Tuning an antibody against methyl-coenzyme M reductase I operon protein D

The target is methyl-coenzyme M reductase I operon protein D, from the methane-producing archaeon Methanothermobacter thermautotrophicus. The site is a patch of strands and loops where basic side chains mix with aromatic rings, prolines and aspartates.

Target sequence: MDVQIFPHRLLGADTTEKLLNRLEDISGVKRMVIHGQRLPPEDHPDRRIISVKGHEFELQVKTGRVLLEIEDEDTIADIKRVCEDLLPFGYDVTPGKYIRTQKTVTDEIKYGEDLDKVPEELIGLTDQNARLSERATIIKRKKEH

Starting antibody Fv: VH: QVQLQESGPGLVKPSETLSLTCTVSGFSVSGYELHWVRQAPGKGLEWLGVIDDRDYTYYNTPFTSRLTISVDTSKNQFSLKLSSVTAADTAVYYCARLRMMAFDHWGQGTLVTVSS VL: EIVLTQSPDFQSVTPKEKVTITCRASQSVDMFLHWYQQKPDQSPKLLIKHAFILHSGIPSRFSGSGSGTDFTLTINSLEAEDAATYYCQQSVDWLLTFGQGTKLEIK

Backbone model:
């Protein structure tokens, strides 16, 4: 199932980095996608590389919402505890369907003949701006086995 | 009871600087992005710019050389200065709070007339 | 710059009828499209955020739909107090923009 975290204000790079690291520590969180407001083309302090569990990502947005694929409803309580610690201005956490797991016609148009070579974490995203920041935002949960 | 209220002179001479203050209550200016929007008489809404929580400012392209937005957290206020005004700058000026990526609260607006 | 084009510019409407206003974006704004109502001599008021989420205190006769580039504001059973100018606005980009407005009058 999926969950949306919608902070009441846009998040800068420092808060985004802390939030993603804390969310990655939650065993029930499988994927994370960031969507937000595109940064201006000039230098901006939030256009920087962040580190999530040793993996580096370049942010292209101020974070407006975080989309999570989670194992079950029990994970939501853990997510809310992290948000309560890190988002003092408030947040909304809403269950729903935000991250698609199936290839779509839009994915076929976008990738064409290369569709079978595209990493699974890039497939079925419903949000164009999330895909623009994907190198900073799609984090696979756990080593598969 | 979130409130924003614009204040400043209603009449400004051409070539001078338009200066407005937004006084905020019910929340801290340091907690949210605060924006200025204007509306010329009989016209639509025009976004002017913002000061964010890092005190970084972004201005709409036509205003980059003339607009300054600043914040005074001790007074819970933020301000707009628009230099070298002309009659085209006559408008109602609004301050607004961005929350969840939408303007959830607006000031009442203040009419500024640029006239000789 | 993301240009938002509303349709129609003006509409004269009979009370109790359904009204539809559209907003088209020059590029995808995802769901970060918002609707405001502005009555004469008043500041704008948020009606709908994120394409379809009704803001607190707004009557249920207002609804929104769409995603990407094509969005609709619907007023079911128009009331006299709904005479106003309506604006769409996007926040997917740092450079925020509004549609040109749609003025509704009551016949």
């Amino acid at each position: 199932m999926d969950v949306q975290i919608f902070p009441h204000r846009l998040l800068g790079a420092d808060t985004t980095e802390k939030l993603l690291n804390r969310l990655e520590d939650i065993s029930g969180v499988k994927r994370m996608v960031i969507h937000g407001q595109r940064l201006p083309p000039e230098d901006h302090p939030d256009r920087r590389i962040i580190s999530v569990k040793g993996h580096e990502f370049e942010l292209q947005v101020k974070t407006g919402r975080v989309l999570l694929e989670i194992e079950d409803e029990d994970t939501i309580a853990d997510i809310k505890r992290v948000c309560e610690d890190l988002l003092p201005f408030g947040y909304d956490v809403t269950p729903g369907k935000y991250i698609r797991t199936q290839k779509t016609v839009t994915d076929e148009i976008k990738y064409g003949e290369d569709l079978d070579k595209v990493p699974e974490e890039l497939i079925g995203l419903t949000d164009q701006n999330a895909r623009l920041s994907e190198r900073a935002t799609i984090i696979k949960r756990k080593k598969e086995h | 009871q979130v409130q924003l209220q614009e204040s400043g002179p209603g009449l400004v001479k051409p070539s001078e600087t338009l200066s407005l203050t937004c006084t905020v209550s019910g929340f801290s200016v340091s907690g949210y992005e605060l924006h200025w929007v204007r509306q010329a008489p009989g016209k639509g809404l025009e976004w002017l710019g913002v000061i964010d929580d890092r005190d970084y400012t972004y201005y709409n392209t036509p205003f980059t050389s003339r607009l300054t937005i600043s914040v005074d957290t001790s007074k819970n206020q933020f301000s707009l200065k628009l230099s070298s005004v002309t009659a085209a700058d006559t408008a109602v000026y609004y301050c607004a709070r961005l929350r969840m990526m939408a303007f959830d609260h607006w000031g009442q607006g203040t009419l500024v007339t640029v006239s000789s | 710059e993301i240009v938002l084009t509303q349709s129609p510019d003006f509409q004269s409407v009979t009370p109790k009828e359904k009204v539809t206003i559209t907003c088209r974006a020059s590029q995808s704004v995802d769901m970060f499209l918002h609707w405001y109502q502005q009555k004469p001599d008043q500041s704008p008021k948020l009606l709908i955020k994120h394409a379809f989420i009704l803001h607190s205190g707004i009557p249920s006769r207002f609804s929104g739909s769409g995603s990407g580039t094509d969005f609709t504001l619907t007023i079911n059973s128009l009331e006299a107090e709904d005479a106003a100018t309506y604006y769409c606005q996007q926040s997917v980009d740092w450079l925020l923009t509004f549609g040109q407005g749609t003025k509704l009058e009551i016949k």

All structures and outcomes here are computed, so experiments might tell a different story. Antibody residues carry H: or L: for the heavy or light chain and are numbered sequentially along each chain. Target residues have no prefix, so H8 is a target histidine. Each mutant is built on and compared with the parent sequence, the best design up to that point.

1. L:D30L replaces a CDR-L1 aspartate that forms a salt bridge with R65 and lies against H35 and the like-charged D127. The modelled interface deteriorates, and the starting design remains the parent. Leucine keeps only the D127 contact, and H:D53 loses its salt bridge to R9. In this background, the lost charge pairing probably outweighs any relief from repulsion.

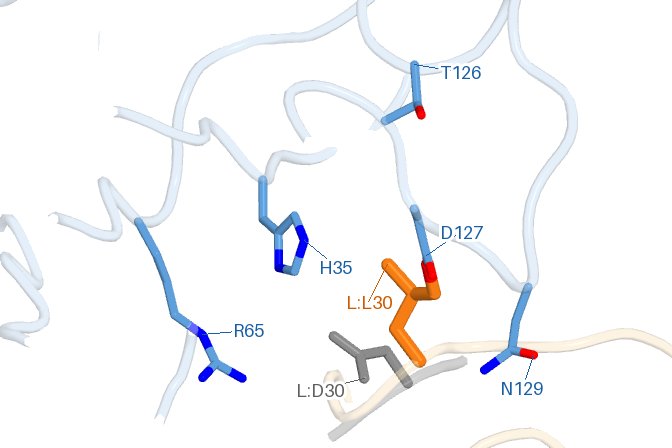
L:D30L, with the old side chain in gray, the new one in orange, and target residues including H35, R65 and D127 in blue. Here and below, any dashes link polar atoms that lie close in one sampled model; the text counts only contacts that most of the models share.

2. This mutant combines L:D30L with H:Y58E in CDR-H2 and H:R99I and H:M100Q in CDR-H3. H:Y58 touches P40 and hydrogen-bonds to H44, H:R99 hydrogen-bonds to H8, and H:M100 rests against F6, H8 and D92. The set comes out slightly ahead in the prediction and becomes the parent sequence. H:Q100 keeps the backbone hydrogen bond with H8 and adds hydrogen bonds to D92 and the F6 backbone. H:E58 touches P40, H:I99 touches H8, and L:L30 has no consistent partner. The glutamine amide may offset the lost polar contacts, but no single substitution can take the credit.

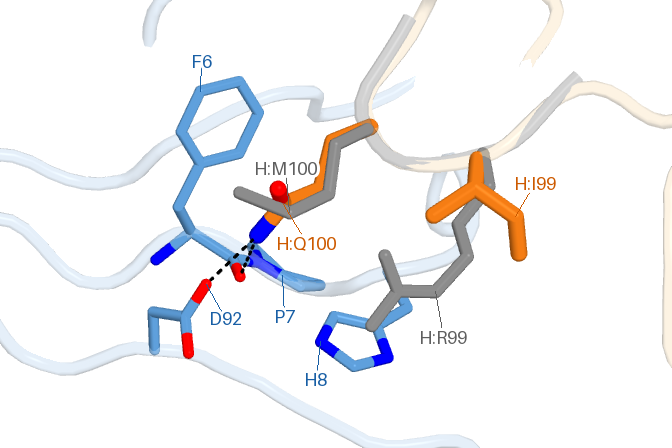
H:M100Q and H:R99I beside target F6, P7, H8 and D92.

3. H:G31D and H:E33D both alter CDR-H1, where the glycine grazes R9 and F89 and the glutamate pairs with K62. The modelled interface improves, and both are carried forward. H:D31 makes a backbone hydrogen bond to R9, while the shorter H:D33 gives up the salt bridge. Extra negative charge near R9 may help, although the two effects cannot be separated.

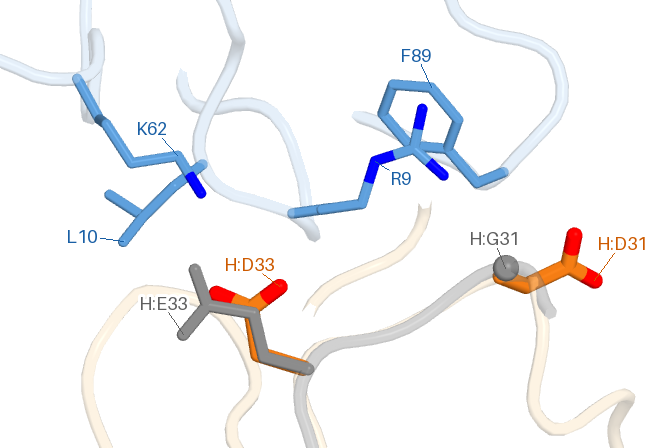
H:E33D and H:G31D with target R9, L10, K62 and F89.

4. H:R54Y changes a CDR-H2 arginine that pairs with D46 and sits near the like-charged K62. It is predicted to be strongly deleterious and is dropped. Tyrosine lies against P45 and hydrogen-bonds to D46, while L:W94 loses its backbone hydrogen bond with R38. A neutral ring appears to be a poor replacement for the salt bridge.

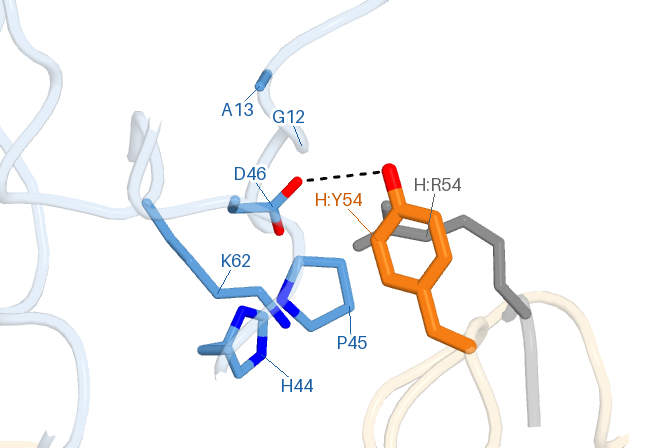
H:R54Y near target H44, P45, D46 and K62.

5. H:R54K swaps the same partner of D46 for another positive residue. The mutant comes out slightly behind in the prediction, so arginine stays. Lysine pairs with D14 instead. Taken with the tyrosine result, this suggests that positive charge matters most here, with arginine better shaped to reach D46.

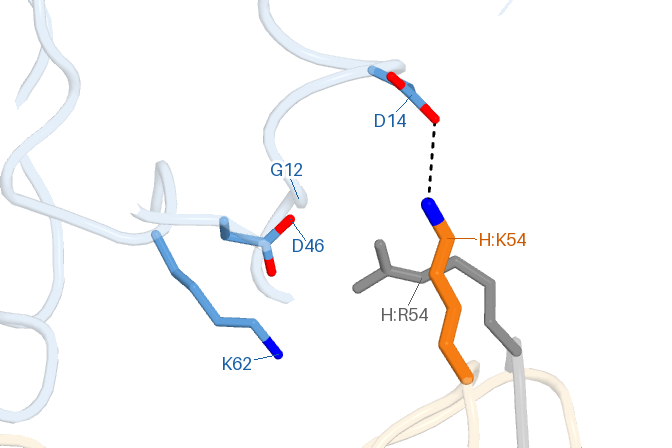
H:R54K among target G12, D14, D46 and K62.

6. H:M101Y puts a ring in place of the CDR-H3 methionine resting on L10 and Q37. The modelled interface deteriorates sharply, and methionine is retained. Tyrosine also reaches F6, G36 and G64, but H:D31 loses its hydrogen bond to R9. The rigid ring may crowd a space that suits a flexible chain, so touching more of the target need not help.

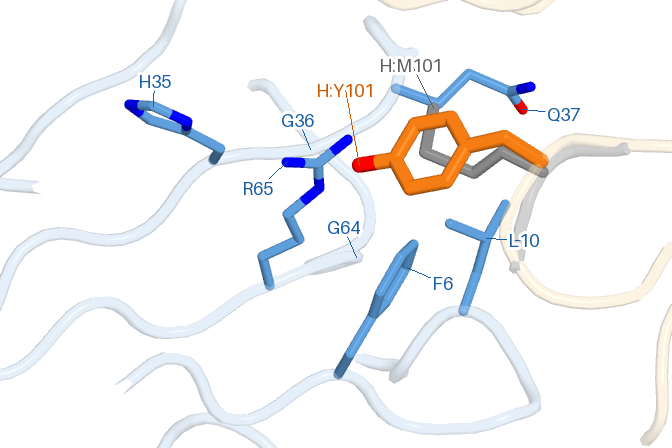
H:M101Y with target F6, L10, G36, Q37 and G64.

7. H:L98S and L:D93H replace a CDR-H3 leucine that skims H8 and a CDR-L3 aspartate paired with R38. The pair comes out far behind in the prediction and is discarded. Serine finds no lasting contact, histidine only brushes Q37 and E134, and the antibody shifts on the target, breaking the salt bridge from H:D52 to K62. Either the lost charge or weaker support for CDR-H3 could be responsible.

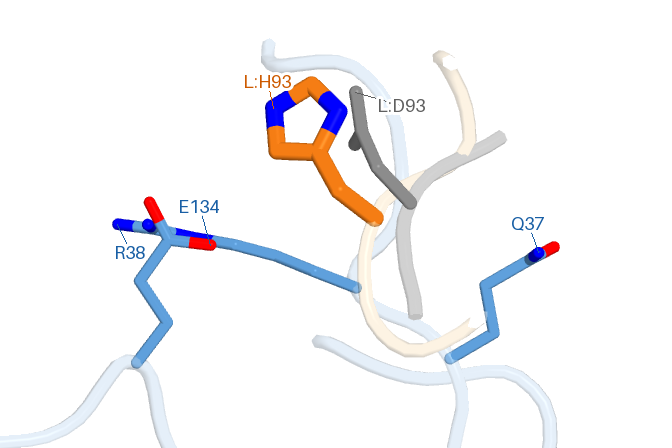
L:D93H beside target Q37, R38 and E134.

8. H:E58A, L:L30D, L:M31I and L:V92A are tried together. In the parent sequence, H:E58 touches P40, L:L30 meets N129, L:M31 grazes it, and L:V92 contacts R135 while bonding backbone to backbone with R38. The combination is predicted to be neutral and is not kept. L:D30 regains the R65 salt bridge, L:I31 leans on R65, and L:A92 preserves the backbone bond. H:A58 hardly reaches P40, however, and H:Y32 loses its hydrogen bond to F89, so gains and losses may cancel.

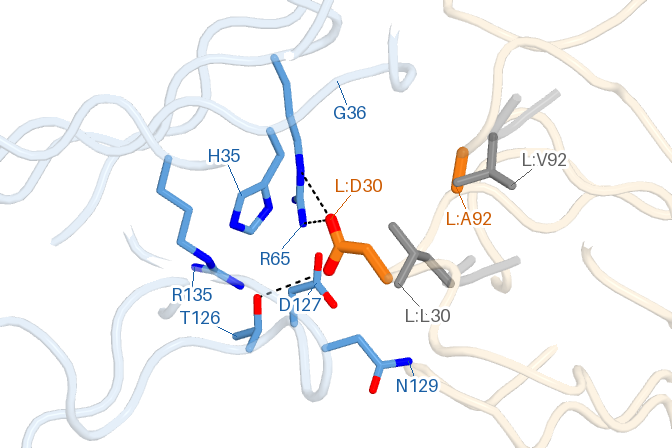
L:L30D and L:V92A with target H35, R65, T126, N129 and R135.

9. This mutant carries H:D31E, H:Y32L, H:R54K and H:I99N. The outgoing residues respectively hydrogen-bond to R9, hydrogen-bond to the F89 backbone, pair with D46 and lightly touch H8. The modelled interface deteriorates badly, and the parent stands. H:E31 keeps the R9 bond and H:N99 contacts H8, but H:L32 trades the F89 bond for packing against H8 and R9, and H:K54 forms no steady salt bridge. Those polar losses are plausible causes, though neither is isolated.

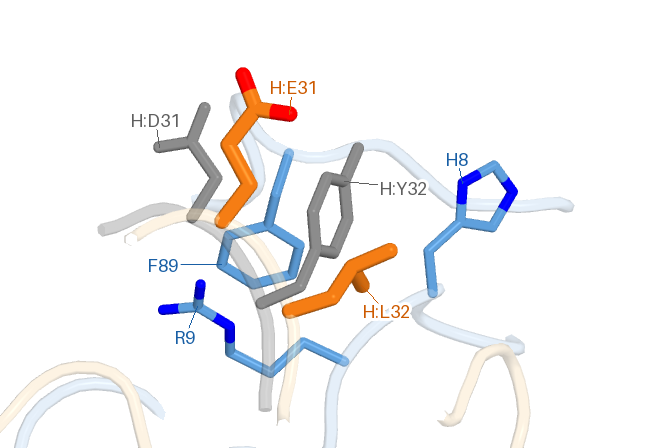
H:Y32L and H:D31E next to target H8, R9 and F89.

10. L:V92A now appears alone, trimming the CDR-L3 valine that contacts R135 and the R38 backbone. It is predicted to be slightly beneficial and joins the parent sequence. Alanine lets go of R135 and keeps the backbone bond, while L:M31 settles against R65 and L:F32 against H35. The smaller side chain may let CDR-L1 sit closer.

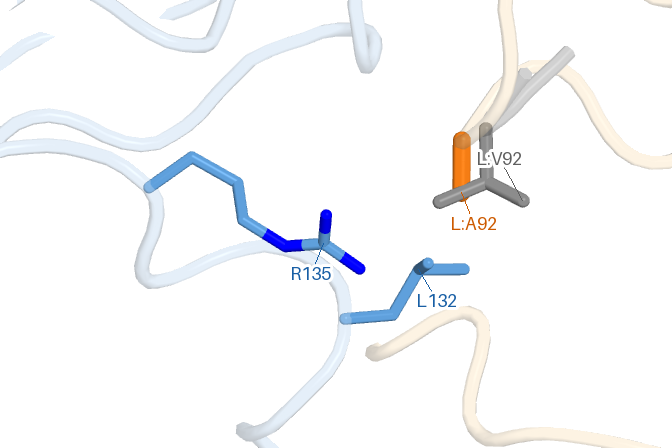
L:V92A near target L132 and R135.

11. H:Q100N is combined with L:Q27M, L:V29F and L:D93S. H:Q100 bonds to F6, H8 and D92, L:Q27 grazes R38, L:V29 has no regular target contact, and L:D93 pairs with R38. The mutant comes out behind in the prediction and is set aside. Asparagine bonds to the target backbone from F6 to H8 but misses D92, and the new light-chain residues make only glancing contacts. Losing the R38 salt bridge may contribute, as may the added bulk within CDR-L1.

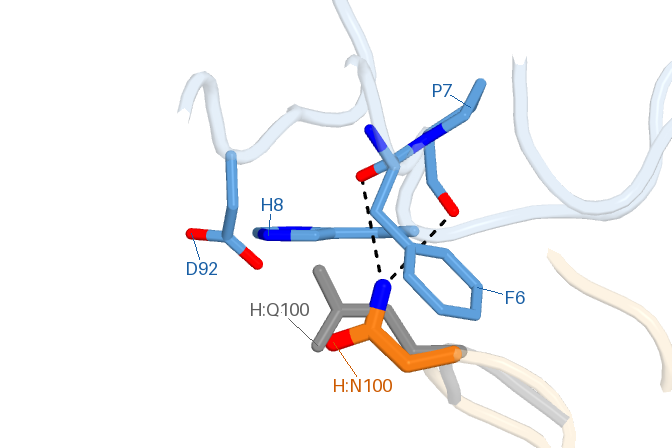
H:Q100N with target F6, P7, H8 and D92.

12. H:E58A and H:I99M change residues that rest on P40 and H8, respectively. Together they are predicted to be deleterious, and neither is adopted. The new side chains keep the same partners, so local contacts do not explain the result. The cost may be indirect, since H:Y32 loses its F89 bond and H:D53 its packing against R9.

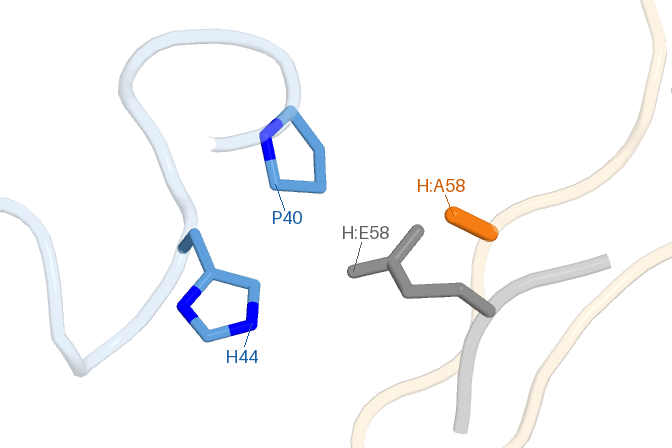
H:E58A beside target P40 and H44.

13. H:D55E lengthens a CDR-H2 aspartate that has no stable contact with the target. The mutant comes out about level in the prediction, leaving the parent unchanged. Glutamate finds no partner either, which probably explains the tolerance.

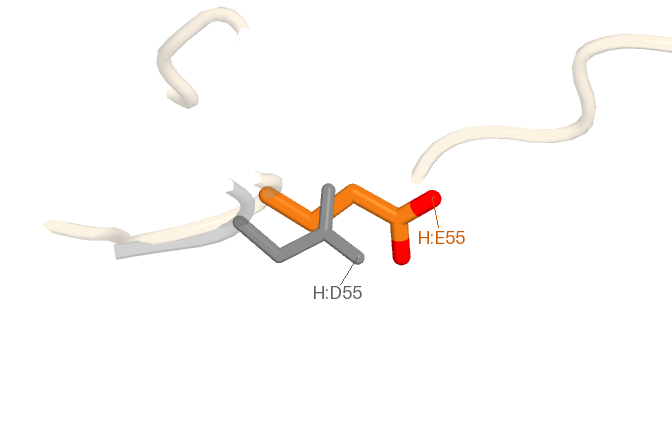
H:D55E, with no target residue close enough to draw.

14. H:Q100I removes the amide from the residue that lies on F6 and H8 and hydrogen-bonds to D92 and the F6 backbone. The substitution is predicted to be neutral, and glutamine stays. Isoleucine loses those side-chain bonds but preserves the packing and the backbone bond with H8, suggesting that these are the position's main job.

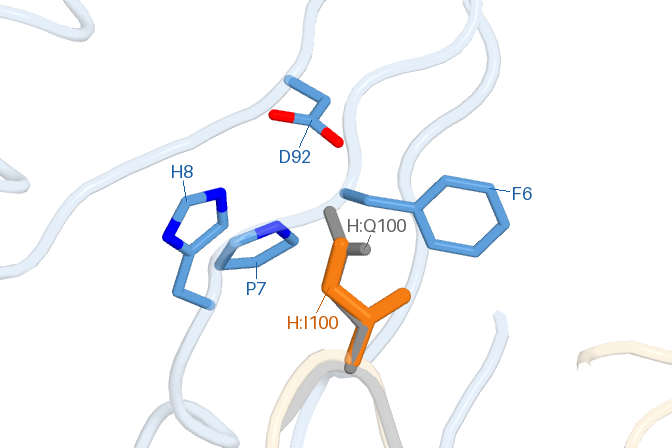
H:Q100I against target F6, P7, H8 and D92.

15. L:I53T alters a CDR-L2 isoleucine with no persistent target contact. The modelled interface improves slightly, and the substitution is kept. Threonine also stays clear of the target, so contacts offer no explanation for the gain.

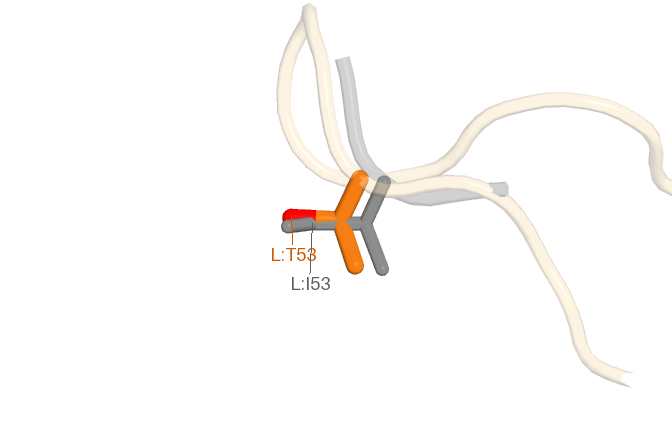
L:I53T, with no target residue near enough to be shown.

16. H:Y56V shrinks the CDR-H2 tyrosine lying against H44 and P45. The modelled interface holds steady, and the parent keeps its tyrosine. Valine covers the same residues, so the ring seems dispensable.

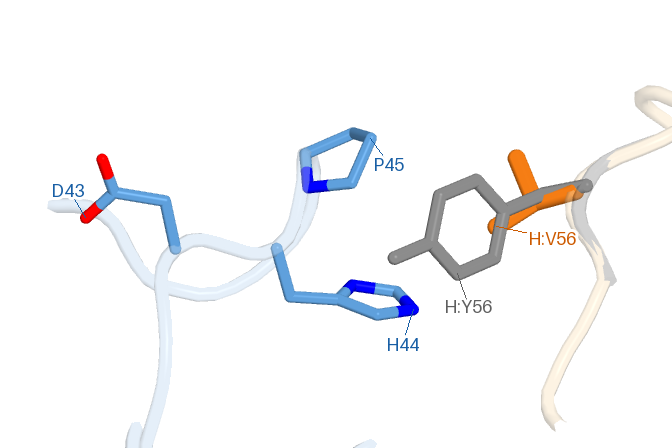
H:Y56V next to target D43, H44 and P45.

The best design is mutant 15, which carries H:G31D, H:E33D, H:Y58E, H:R99I, H:M100Q, L:D30L, L:I53T and L:V92A. It comes out far ahead of the start in the prediction, with a confidently modelled interface.

Final sequence: VH: QVQLQESGPGLVKPSETLSLTCTVSGFSVSDYDLHWVRQAPGKGLEWLGVIDDRDYTEYNTPFTSRLTISVDTSKNQFSLKLSSVTAADTAVYYCARLIQMAFDHWGQGTLVTVSS VL: EIVLTQSPDFQSVTPKEKVTITCRASQSVLMFLHWYQQKPDQSPKLLIKHAFTLHSGIPSRFSGSGSGTDFTLTINSLEAEDAATYYCQQSADWLLTFGQGTKLEIK

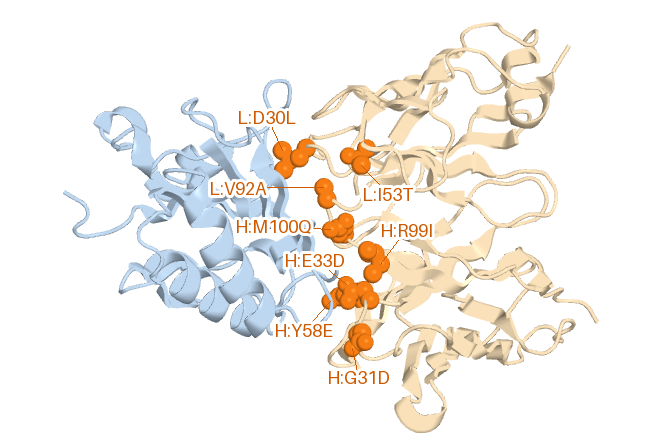
The whole final complex, with the target in pale blue, the antibody in pale orange, and side chains that differ from the start as orange spheres.

Against this target, the predictions favor a binder whose CDR-H2 matches the site's charges: acidic H:D52 and H:D53 facing K62 and R9, and a positive residue, preferably arginine, at H:54 facing D46. In CDR-H1 they favor aspartates at H:31 and H:33, introduced together, alongside H:Y32 bonding to the F89 backbone.

The modelled interface also rests on backbone hydrogen bonds, from H:100 to H8 and from L:92 and L:W94 to R38. Glutamine and isoleucine both serve at H:100, and alanine has a small edge over valine at L:92. Flexible methionine suits H:101, beside F6, L10 and Q37, while either tyrosine or valine at H:56 can cover H44 and P45.

The predictions argue most clearly against tyrosine at H:54 or H:101. Replacing L:D93 or H:Y32 also calls for caution, although that evidence comes only from mutants with other substitutions.